# Side-chain changes in a minibinder designed against ribosomal protein bL25

The starting design is a helical minibinder of 64 residues, modelled against a patch of strands and loops on bL25, a protein of the bacterial large ribosomal subunit. All structures and outcomes here come from computed predictions, not from measurements of binding.

Target sequence: METTLAATIRTDSGKGIARKLRAAGRLPAVMYGPGHDAVPVVVDPTELQNIFRLTGDKNTIVDLQVDGRGVPALVRDVQRHPVTRELLHVDFFCVAEGRKIEVLVPVEPVGEPVGAVLGGRIRLIRRVLRARCEYGAIPSSFIVNVDHLDVNDMIRVSEIVPPEGVELVYDVDYNVITLYGKAMALEEEEEEEGEGEEGEGEEGSEEEAAETPSDREWHRR

Starting design: DYERFLQVLSEGELDMFYVFLRYHAKNGREDKLIEDYREVYSDEEVETALEYAEYMEEEERRRQ

This is the structural model for those sequences.
């Protein structure tokens, strides 16, 4: 019950409608399921923020109450104003028991690698992994033990054992975690490519310029 | 009759389909919705969801 969210179907959509809704203290959203066409709705942004505080994790599930009917949904995408952090738009993906969905789940390395005594440091080549599971089985993270890593060792996605009910989805057996050493740092210019590409916008941790709207994480692929 | 629907689809699936069907029927897009659902759900599941929608429309009519 703590994740119940009232949703009202809206008949109007468009550029100016969304701004008017936000000015009136309402949050434009869409809900979609297996079909290609979505149903536009309006929700209370304060109620949704309260749900986020309760869940604390990615992949939040809400019980959308639409016309008195409860439809469980995954919060698939959230757009926030880059400065004020106010909610601008939300995509809900309707889910069902017995149906598997694909989600992105964070990777969490744990342990003390043996190569740390030689100056090795954990480096996440992929911060999230694509997984397929029922919505009730979505893990908050994939815990990956790194005790055995020496400098230059890698953990590939095929080596990660998902929890019961969860399947990792990948086309290529890519590297997920490596132990990066000082010697590698000196030779970094010559070899740093194929493994660390796309997961992410490459840079830069330079500063607030990173507030760019990440609405482009269509993740190319 | 209601119990039979639940033997094929969950309550959430039935309600999801009903919500989507009612919205898209108002826009003349119900056939496309059904076609899309057939790509993911079996024929039995789609027929059950359609029967459920008819059942719920009848219930709403009786209550007026």
């Amino acid at each position: 019950m703590e994740t119940t969210l009232a949703a009202t179907i809206r008949t109007d959509s468009g550029k100016g409608i969304a701004r008017k809704l936000r000015a009136a203290g309402r949050l434009p959203a869409v809900m979609y399921g297996p079909g290609h066409d979505a149903v536009p709705v309006v929700v209370d942004p304060t109620e949704l923020q309260n749900i986020f505080r309760l869940t604390g994790d990615k992949n939040t599930i809400v019980d959308l109450q639409v016309d008195g009917r409860g439809v469980p949904a995954l919060v698939r995408d959230v757009q926030r104003h880059p400065v004020t952090r106010e909610l601008l738009h939300v995509d809900f993906f309707c889910v069902a028991e017995g149906r598997k969905i694909e989600v992105l789940v964070p990777v969490e390395p744990v342990g003390e690698p043996v190569g740390a005594v030689l100056g090795g440091r954990i480096r996440l080549i992929r911060r999230v992994l694509r997984a397929r599971c029922e919505y009730g089985a979505i893990p908050s993270s994939f815990i990956v033990n790194v005790d055995h890593l020496d400098v230059n060792d890698m953990i590939r996605v095929s080596e990660i054992v998902p929890p019961e009910g969860v399947e990792l989805v990948y086309d290529v057996d890519y590297n997920v975690i490596t132990l990066y050493g000082k010697a590698m740092a000196l030779e970094e210019e010559e070899e740093e490519e194929g493994e660390g590409e796309e997961g992410e916008g490459e840079e830069g941790s330079e500063e607030e310029a990173a507030e760019t709207p990440s609405d482009r994480e269509w993740h190319r692929r | 009759d209601y119990e039979r629907f639940l033997q094929v689809l969950s309550e959430g699936e039935l309600d999801m389909f009903y919500v989507f069907l009612r919205y898209h029927a108002k826009n003349g897009r119900e056939d496309k919705l059904i076609e899309d659902y057939r790509e993911v759900y079996s024929d039995e599941e789609v027929e059950t969801a359609l029967e459920y929608a008819e059942y719920m429309e009848e219930e709403e009519r009786r209550r007026q």

Helix 2 supplies the centre of the interface. Its Met16, Val19, Phe20 and Tyr23 cover a largely hydrophobic target surface that includes Ile9, Met31, Val39, Val66 and Cys94. Around this centre, binder Asp15 and Glu60 form salt bridges with target Arg69, and binder Glu13 and Glu45 with target Arg99. Helix 3 lies along the target loop containing Pro34 and His36.

Each trial modifies the best design so far, called the reference, and is compared with it. Changed residues always belong to the binder.

## Trial 1

Changing Met16 to Gln, Phe20 to Trp, Tyr23 to Arg and Glu39 to Asp gives a large predicted loss. The first three positions normally cover target residues including Val71, Met31 and Ile9, and the variant cannot be placed reliably. Added polarity and bulk may suit this nonpolar surface poorly.

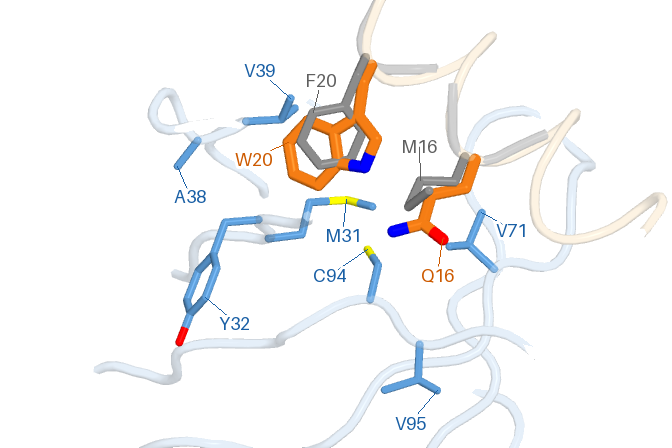
Phe20 to Trp and Met16 to Gln, overlaid on the reference pose near target Met31, Tyr32 and Cys94, with old side chains gray, new ones orange and target residues blue. The close-ups each come from a single predicted structure, whose polar contacts are dashed; the description keeps to bonds found in a majority of the models.

## Trial 2

Asp15 to Asn, Asp31 to Glu and Leu33 to Phe are together predicted to be beneficial. Asn15 gives up the salt bridge to target Arg69 but stays against it and hydrogen-bonds to the backbone of target Gly70. Phe33 reaches target His36, which leucine did not, while Glu31 makes no lasting contact. Binder Lys32 also gains a salt bridge with target Asp37. Any of these new contacts may contribute, and all three changes are carried forward.

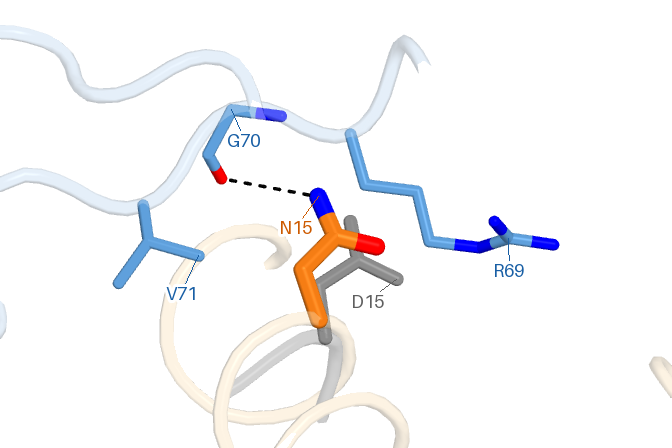
Asp15 to Asn beside target Arg69, Gly70 and Val71.

## Trial 3

Ser10 to Ala, Glu13 to Tyr and Phe33 to Ser are predicted to impair binding severely. No dependable pose emerges. Plausible causes are removal of the charge that pairs with target Arg99 and of the ring that rests on target His36.

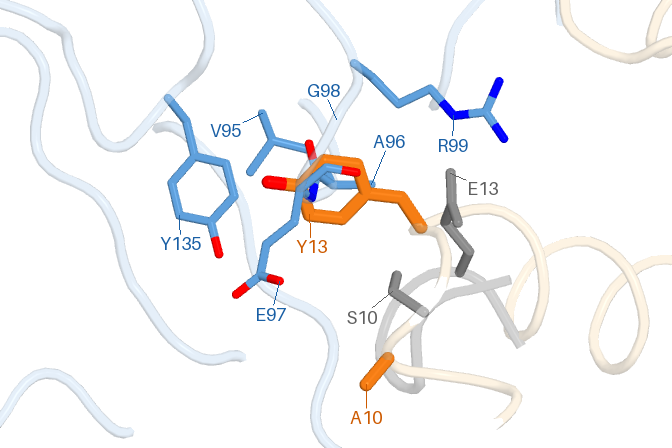
Glu13 to Tyr and Ser10 to Ala, overlaid on the reference pose near target Ala96 and Arg99.

## Trial 4

Changing Asn15 to Trp and His24 to Arg is predicted to be strongly deleterious. The hydrogen bond from position 15 moves from the backbone of target Gly70 to that of Val66, while Arg24 keeps the bond to target Asp37. Binder Tyr18 loses target Arg69, suggesting that the bulky indole disturbs neighbouring packing.

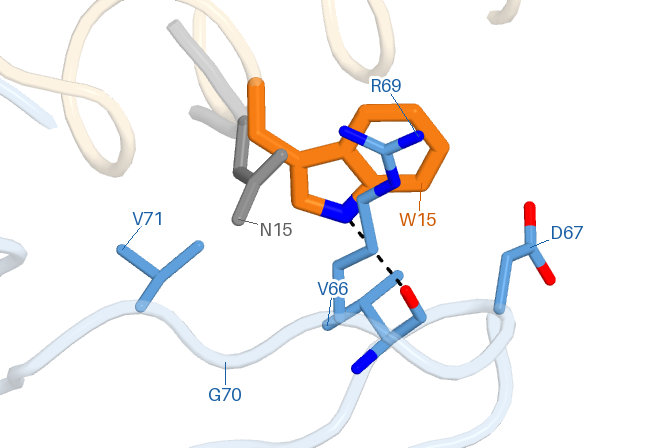
Asn15 to Trp among target Val66, Asp67, Arg69 and Gly70.

## Trial 5

Ser10 to Asp, Arg22 to Ala, Arg29 to Glu and Met56 to Gln produce a predicted loss. Asp10 and Gln56 add hydrogen bonds to the target's Glu97 backbone and Arg69, respectively, but binder His24 loses its hold on target Asp37. Exposed hydrogen bonds compete with water and may be too weak to compensate.

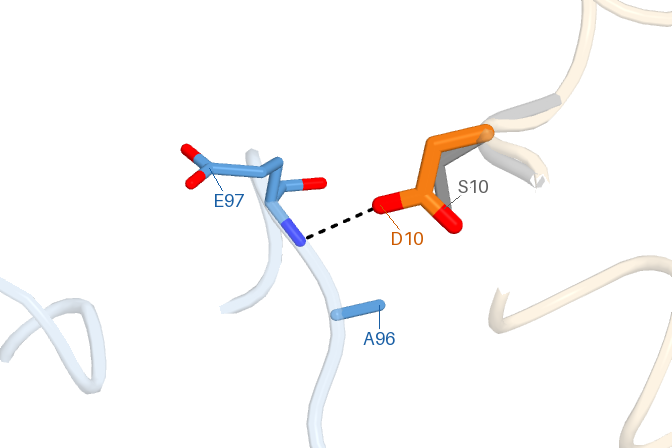
Ser10 to Asp beside target Ala96 and Glu97.

## Trial 6

With Glu13 to Arg, Asn15 to Gln and Glu60 to Lys, the predicted loss is large. The glutamates had paired with target Arg99 and Arg69, and the variant's placement is uncertain. Repulsion between binder Arg13 and target Arg99 is one possible cause, although no change is isolated.

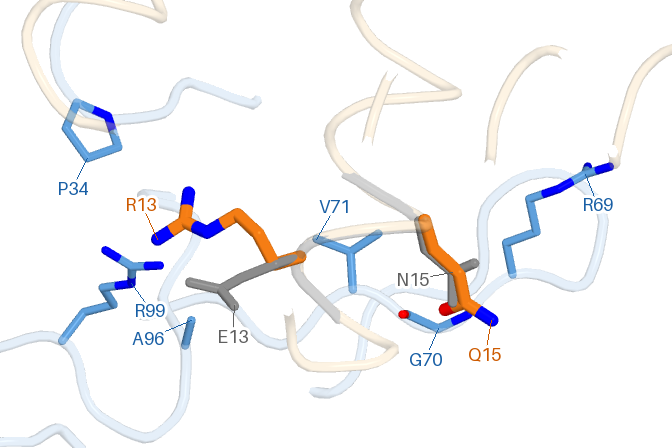
Glu13 to Arg and Asn15 to Gln, overlaid on the reference pose near target Arg69, Gly70 and Arg99.

## Trial 7

Gly12 to Ile, Val19 to Phe and Tyr37 to His are predicted to be highly deleterious. In the reference, Gly12 grazes target Gly70 to Pro72, Val19 meets target Val66, and Tyr37 meets target His36. Larger side chains at 12 and 19 may crowd helix 2, but there is no trustworthy pose to confirm this.

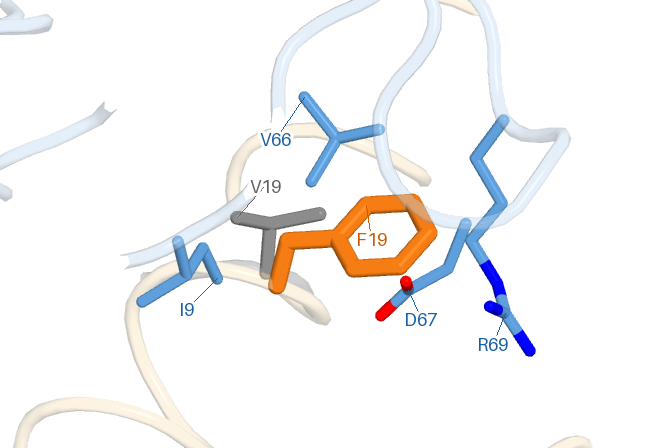
Val19 to Phe, overlaid on the reference pose near target Ile9 and Val66.

## Trial 8

Combining Tyr18 to Arg, Tyr23 to Lys, Lys32 to His and Phe33 to His brings a large predicted loss. The complex is not modelled with confidence. Positive charges replace rings that lay against target Arg69 and Ile9, probably a poor match for either, and the helix 3 partners of target Asp37 and His36 are altered too.

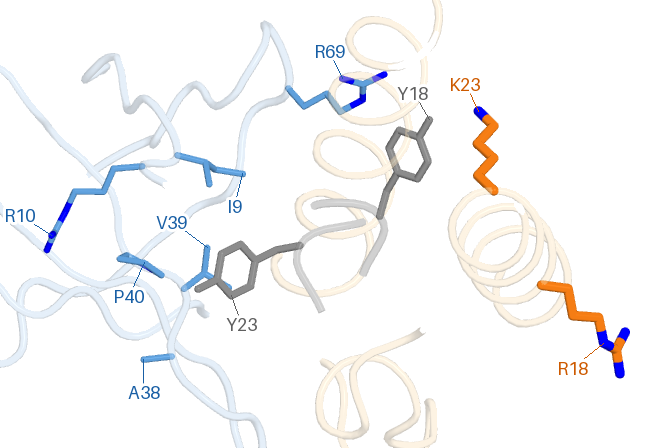
Tyr23 to Lys and Tyr18 to Arg, overlaid on the reference pose near target Ile9, Val39 and Arg69.

## Trial 9

Glu13 to Asp, Tyr23 to Ser and Glu45 to Gln are predicted to impair binding greatly. The pose is uncertain, but serine is probably too small to cover target Ile9, Val39 and Pro40. Of the acidic partners of target Arg99, one is shortened and the other neutralised.

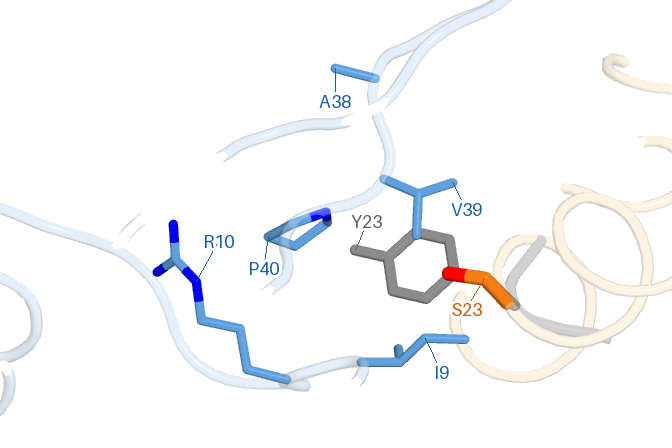
Tyr23 to Ser near target Ile9, Val39 and Pro40.

## Trial 10

Val19 to Tyr, Tyr23 to Ile and Tyr37 to Arg give a large predicted loss. No reliable arrangement is found. The changes put a bulky, polar-tipped ring where valine met target Val66 and remove rings from target Pro40 and His36, which may spoil the fit.

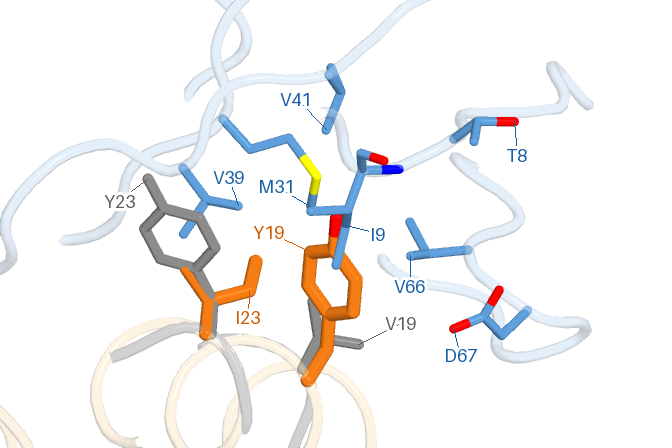
Val19 to Tyr and Tyr23 to Ile, overlaid on the reference pose near target Ile9, Val39 and Val66.

## Trial 11

Changing Val19 to Leu and Lys26 to Glu is predicted to improve binding. Leucine keeps valine's contact with target Val66 and extends to target Ile9 and Arg69, whereas Glu26 gives up a faint contact with target Thr11. Better filling of the hydrophobic surface by a slightly longer side chain is the likely explanation, though leucine is not tested alone. Both changes enter the reference.

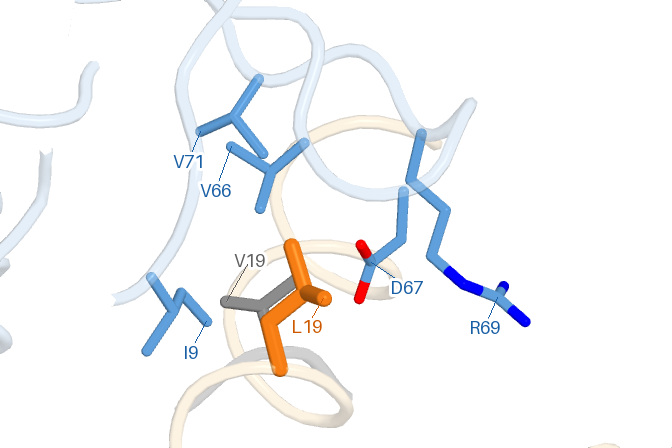
Val19 to Leu among target Ile9, Val66 and Arg69.

## Trial 12

Gly12 to Trp, Phe20 to Asn and Tyr41 to Trp are predicted to be strongly deleterious. The binder adopts a different pose, with Trp12 against target Leu104 and Pro106, and Asn20 hydrogen-bonded to target Arg76. Losing the ring that covered target Met31 and Tyr32, while adding bulk at position 12, may disfavour the original site.

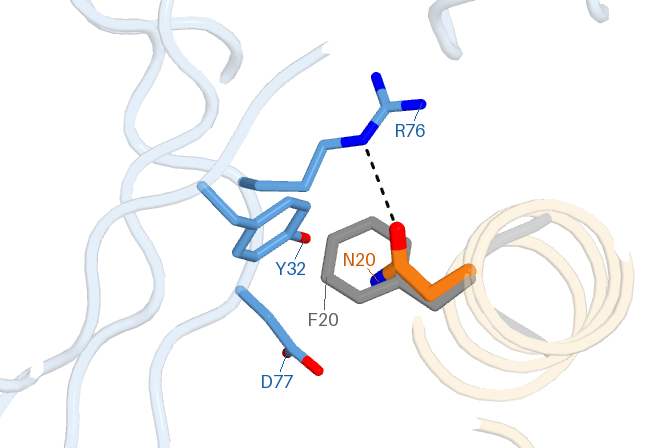
Phe20 to Asn near target Tyr32, Arg76 and Asp77, with the reference binder overlaid on the variant's pose.

## Trial 13

Gln7 to Glu, Arg29 to Gly, Tyr37 to Phe and Glu60 to Arg yield a predicted gain. None of the new residues touches the target consistently. Position 60 loses its salt bridge to target Arg69, and binder Met56 settles against that arginine. The contacts do not clearly explain the gain, but the bridge appears dispensable. All four changes are retained.

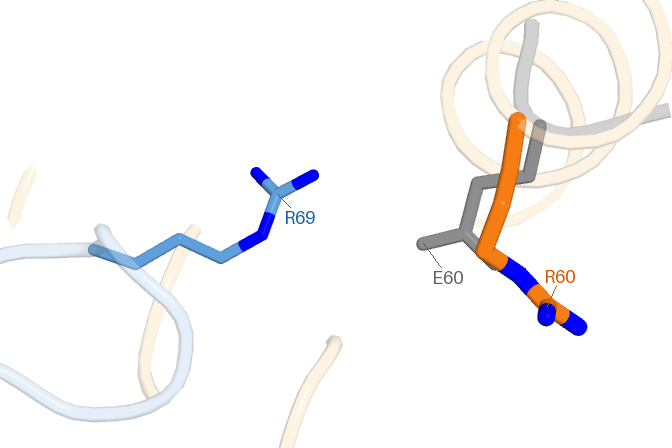
Glu60 to Arg with target Arg69.

## Trial 14

Pairing Tyr23 to Ile with Glu45 to Gln causes a large predicted loss. The variant has no well-defined placement. It lacks both the ring over target Ile9, Val39 and Pro40 and a charge facing target Arg99, and either absence could be responsible.

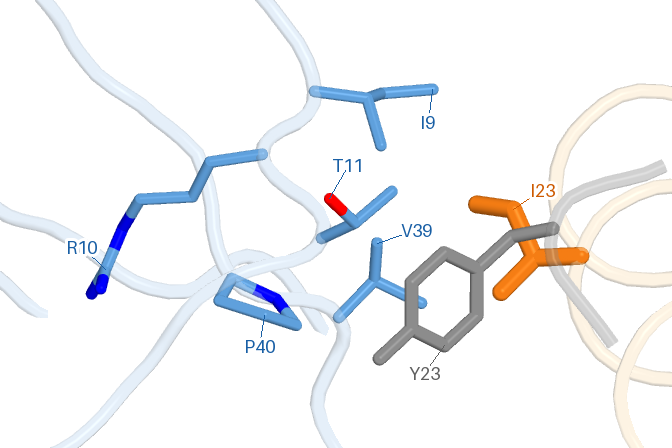
Tyr23 to Ile near target Ile9, Val39 and Pro40.

## Trial 15

Ser10 to Gln and Tyr23 to Arg are predicted to impair binding sharply. Gln10 gains a hydrogen bond to the backbone of target Glu97. Arg23 still meets target Ile9 and Val39 but not Pro40, and binder Lys32 and Phe33 lose target Asp37 and His36. A flexible, charged chain seems a poor substitute for the flat ring.

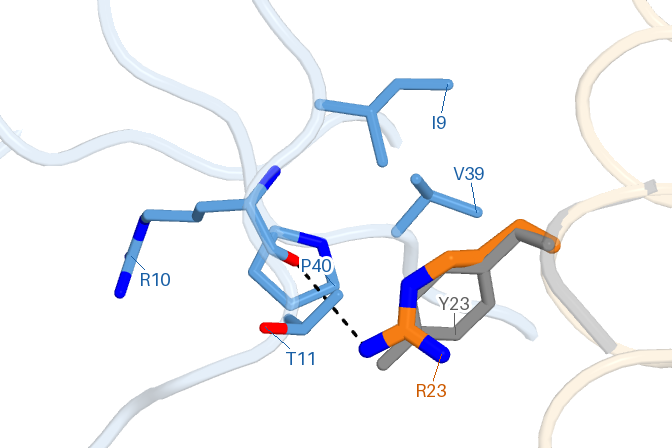
Tyr23 to Arg near target Ile9, Val39 and Pro40.

## Trial 16

For Asn15 to Glu, Tyr18 to Gln and Tyr23 to Val, the predicted loss is large. Glu15 forfeits the hydrogen bond to target Gly70, Gln18 exchanges packing for a hydrogen bond with target Arg69, and Val23 falls short of target Pro40. Close fit may matter more here than offering the arginine polar partners.

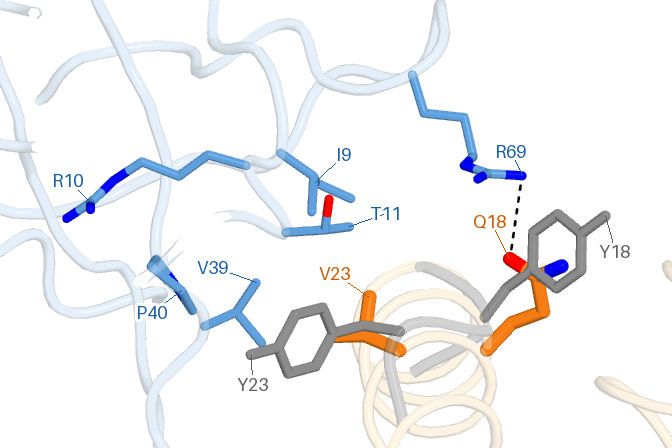
Tyr23 to Val and Tyr18 to Gln near target Ile9, Val39, Pro40 and Arg69.

## Trial 17

Leu9 to Gln, Asn15 to Ile, Leu19 to Phe and Tyr41 to Gly are predicted to be severely deleterious. The binding mode is unresolved. Isoleucine lacks an amide to bond with target Gly70, phenylalanine may crowd target Val66, and glycine removes the ring that lay against target Arg99.

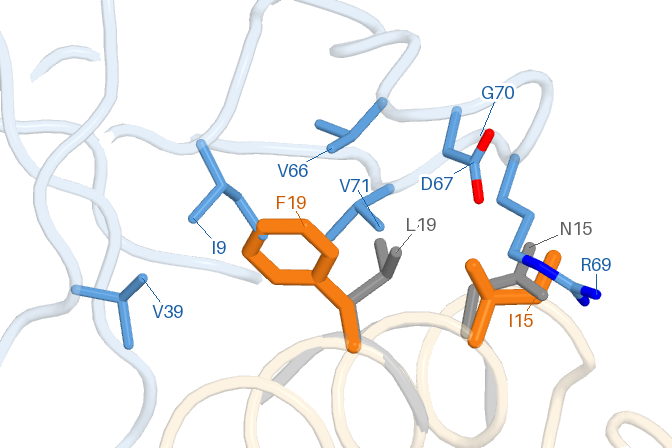
Leu19 to Phe and Asn15 to Ile, overlaid on the reference pose near target Ile9, Val66 and Gly70.

## The final design and the target's preferences

The best design is that of trial 13, with a confidently modelled interface and a large predicted gain over the start. It combines the changes of trials 2, 11 and 13, giving Glu7, Asn15, Leu19, Glu26, Gly29, Glu31, Phe33, Phe37 and Arg60.

Final design: DYERFLEVLSEGELNMFYLFLRYHAENGGEEKFIEDFREVYSDEEVETALEYAEYMEEERRRRQ

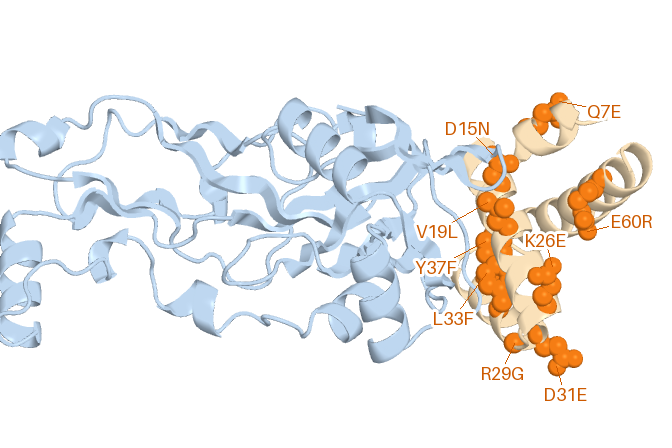
The final complex, with the target pale blue, the binder pale orange and side chains that differ from the start as orange spheres.

Because every trial combines changes, preferences at single positions remain inferences. The predictions favour a hydrophobic face on helix 2, with Met16 on target Cys94, Leu19 spanning target Ile9 and Val66, Phe20 on target Met31 and Tyr32, and Tyr23 across target Ile9, Val39 and Pro40.

Around this face, they favour a small amide at position 15 to bond with the backbone of target Gly70, and Tyr18 alongside target Arg69. Binder Glu13, Glu45 and Tyr41 suit target Arg99, while binder Phe33 and Lys32 offer a ring to target His36 and a positive charge to target Asp37.

The predictions argue against replacing binder Tyr23, since Arg, Lys, Ser, Ile and Val all accompany large losses. They also disfavour bulk at binder position 12, larger or nonpolar residues at 15, aromatic rings at 19, Trp or Asn at 20, and changes to the glutamates that pair with target Arg99.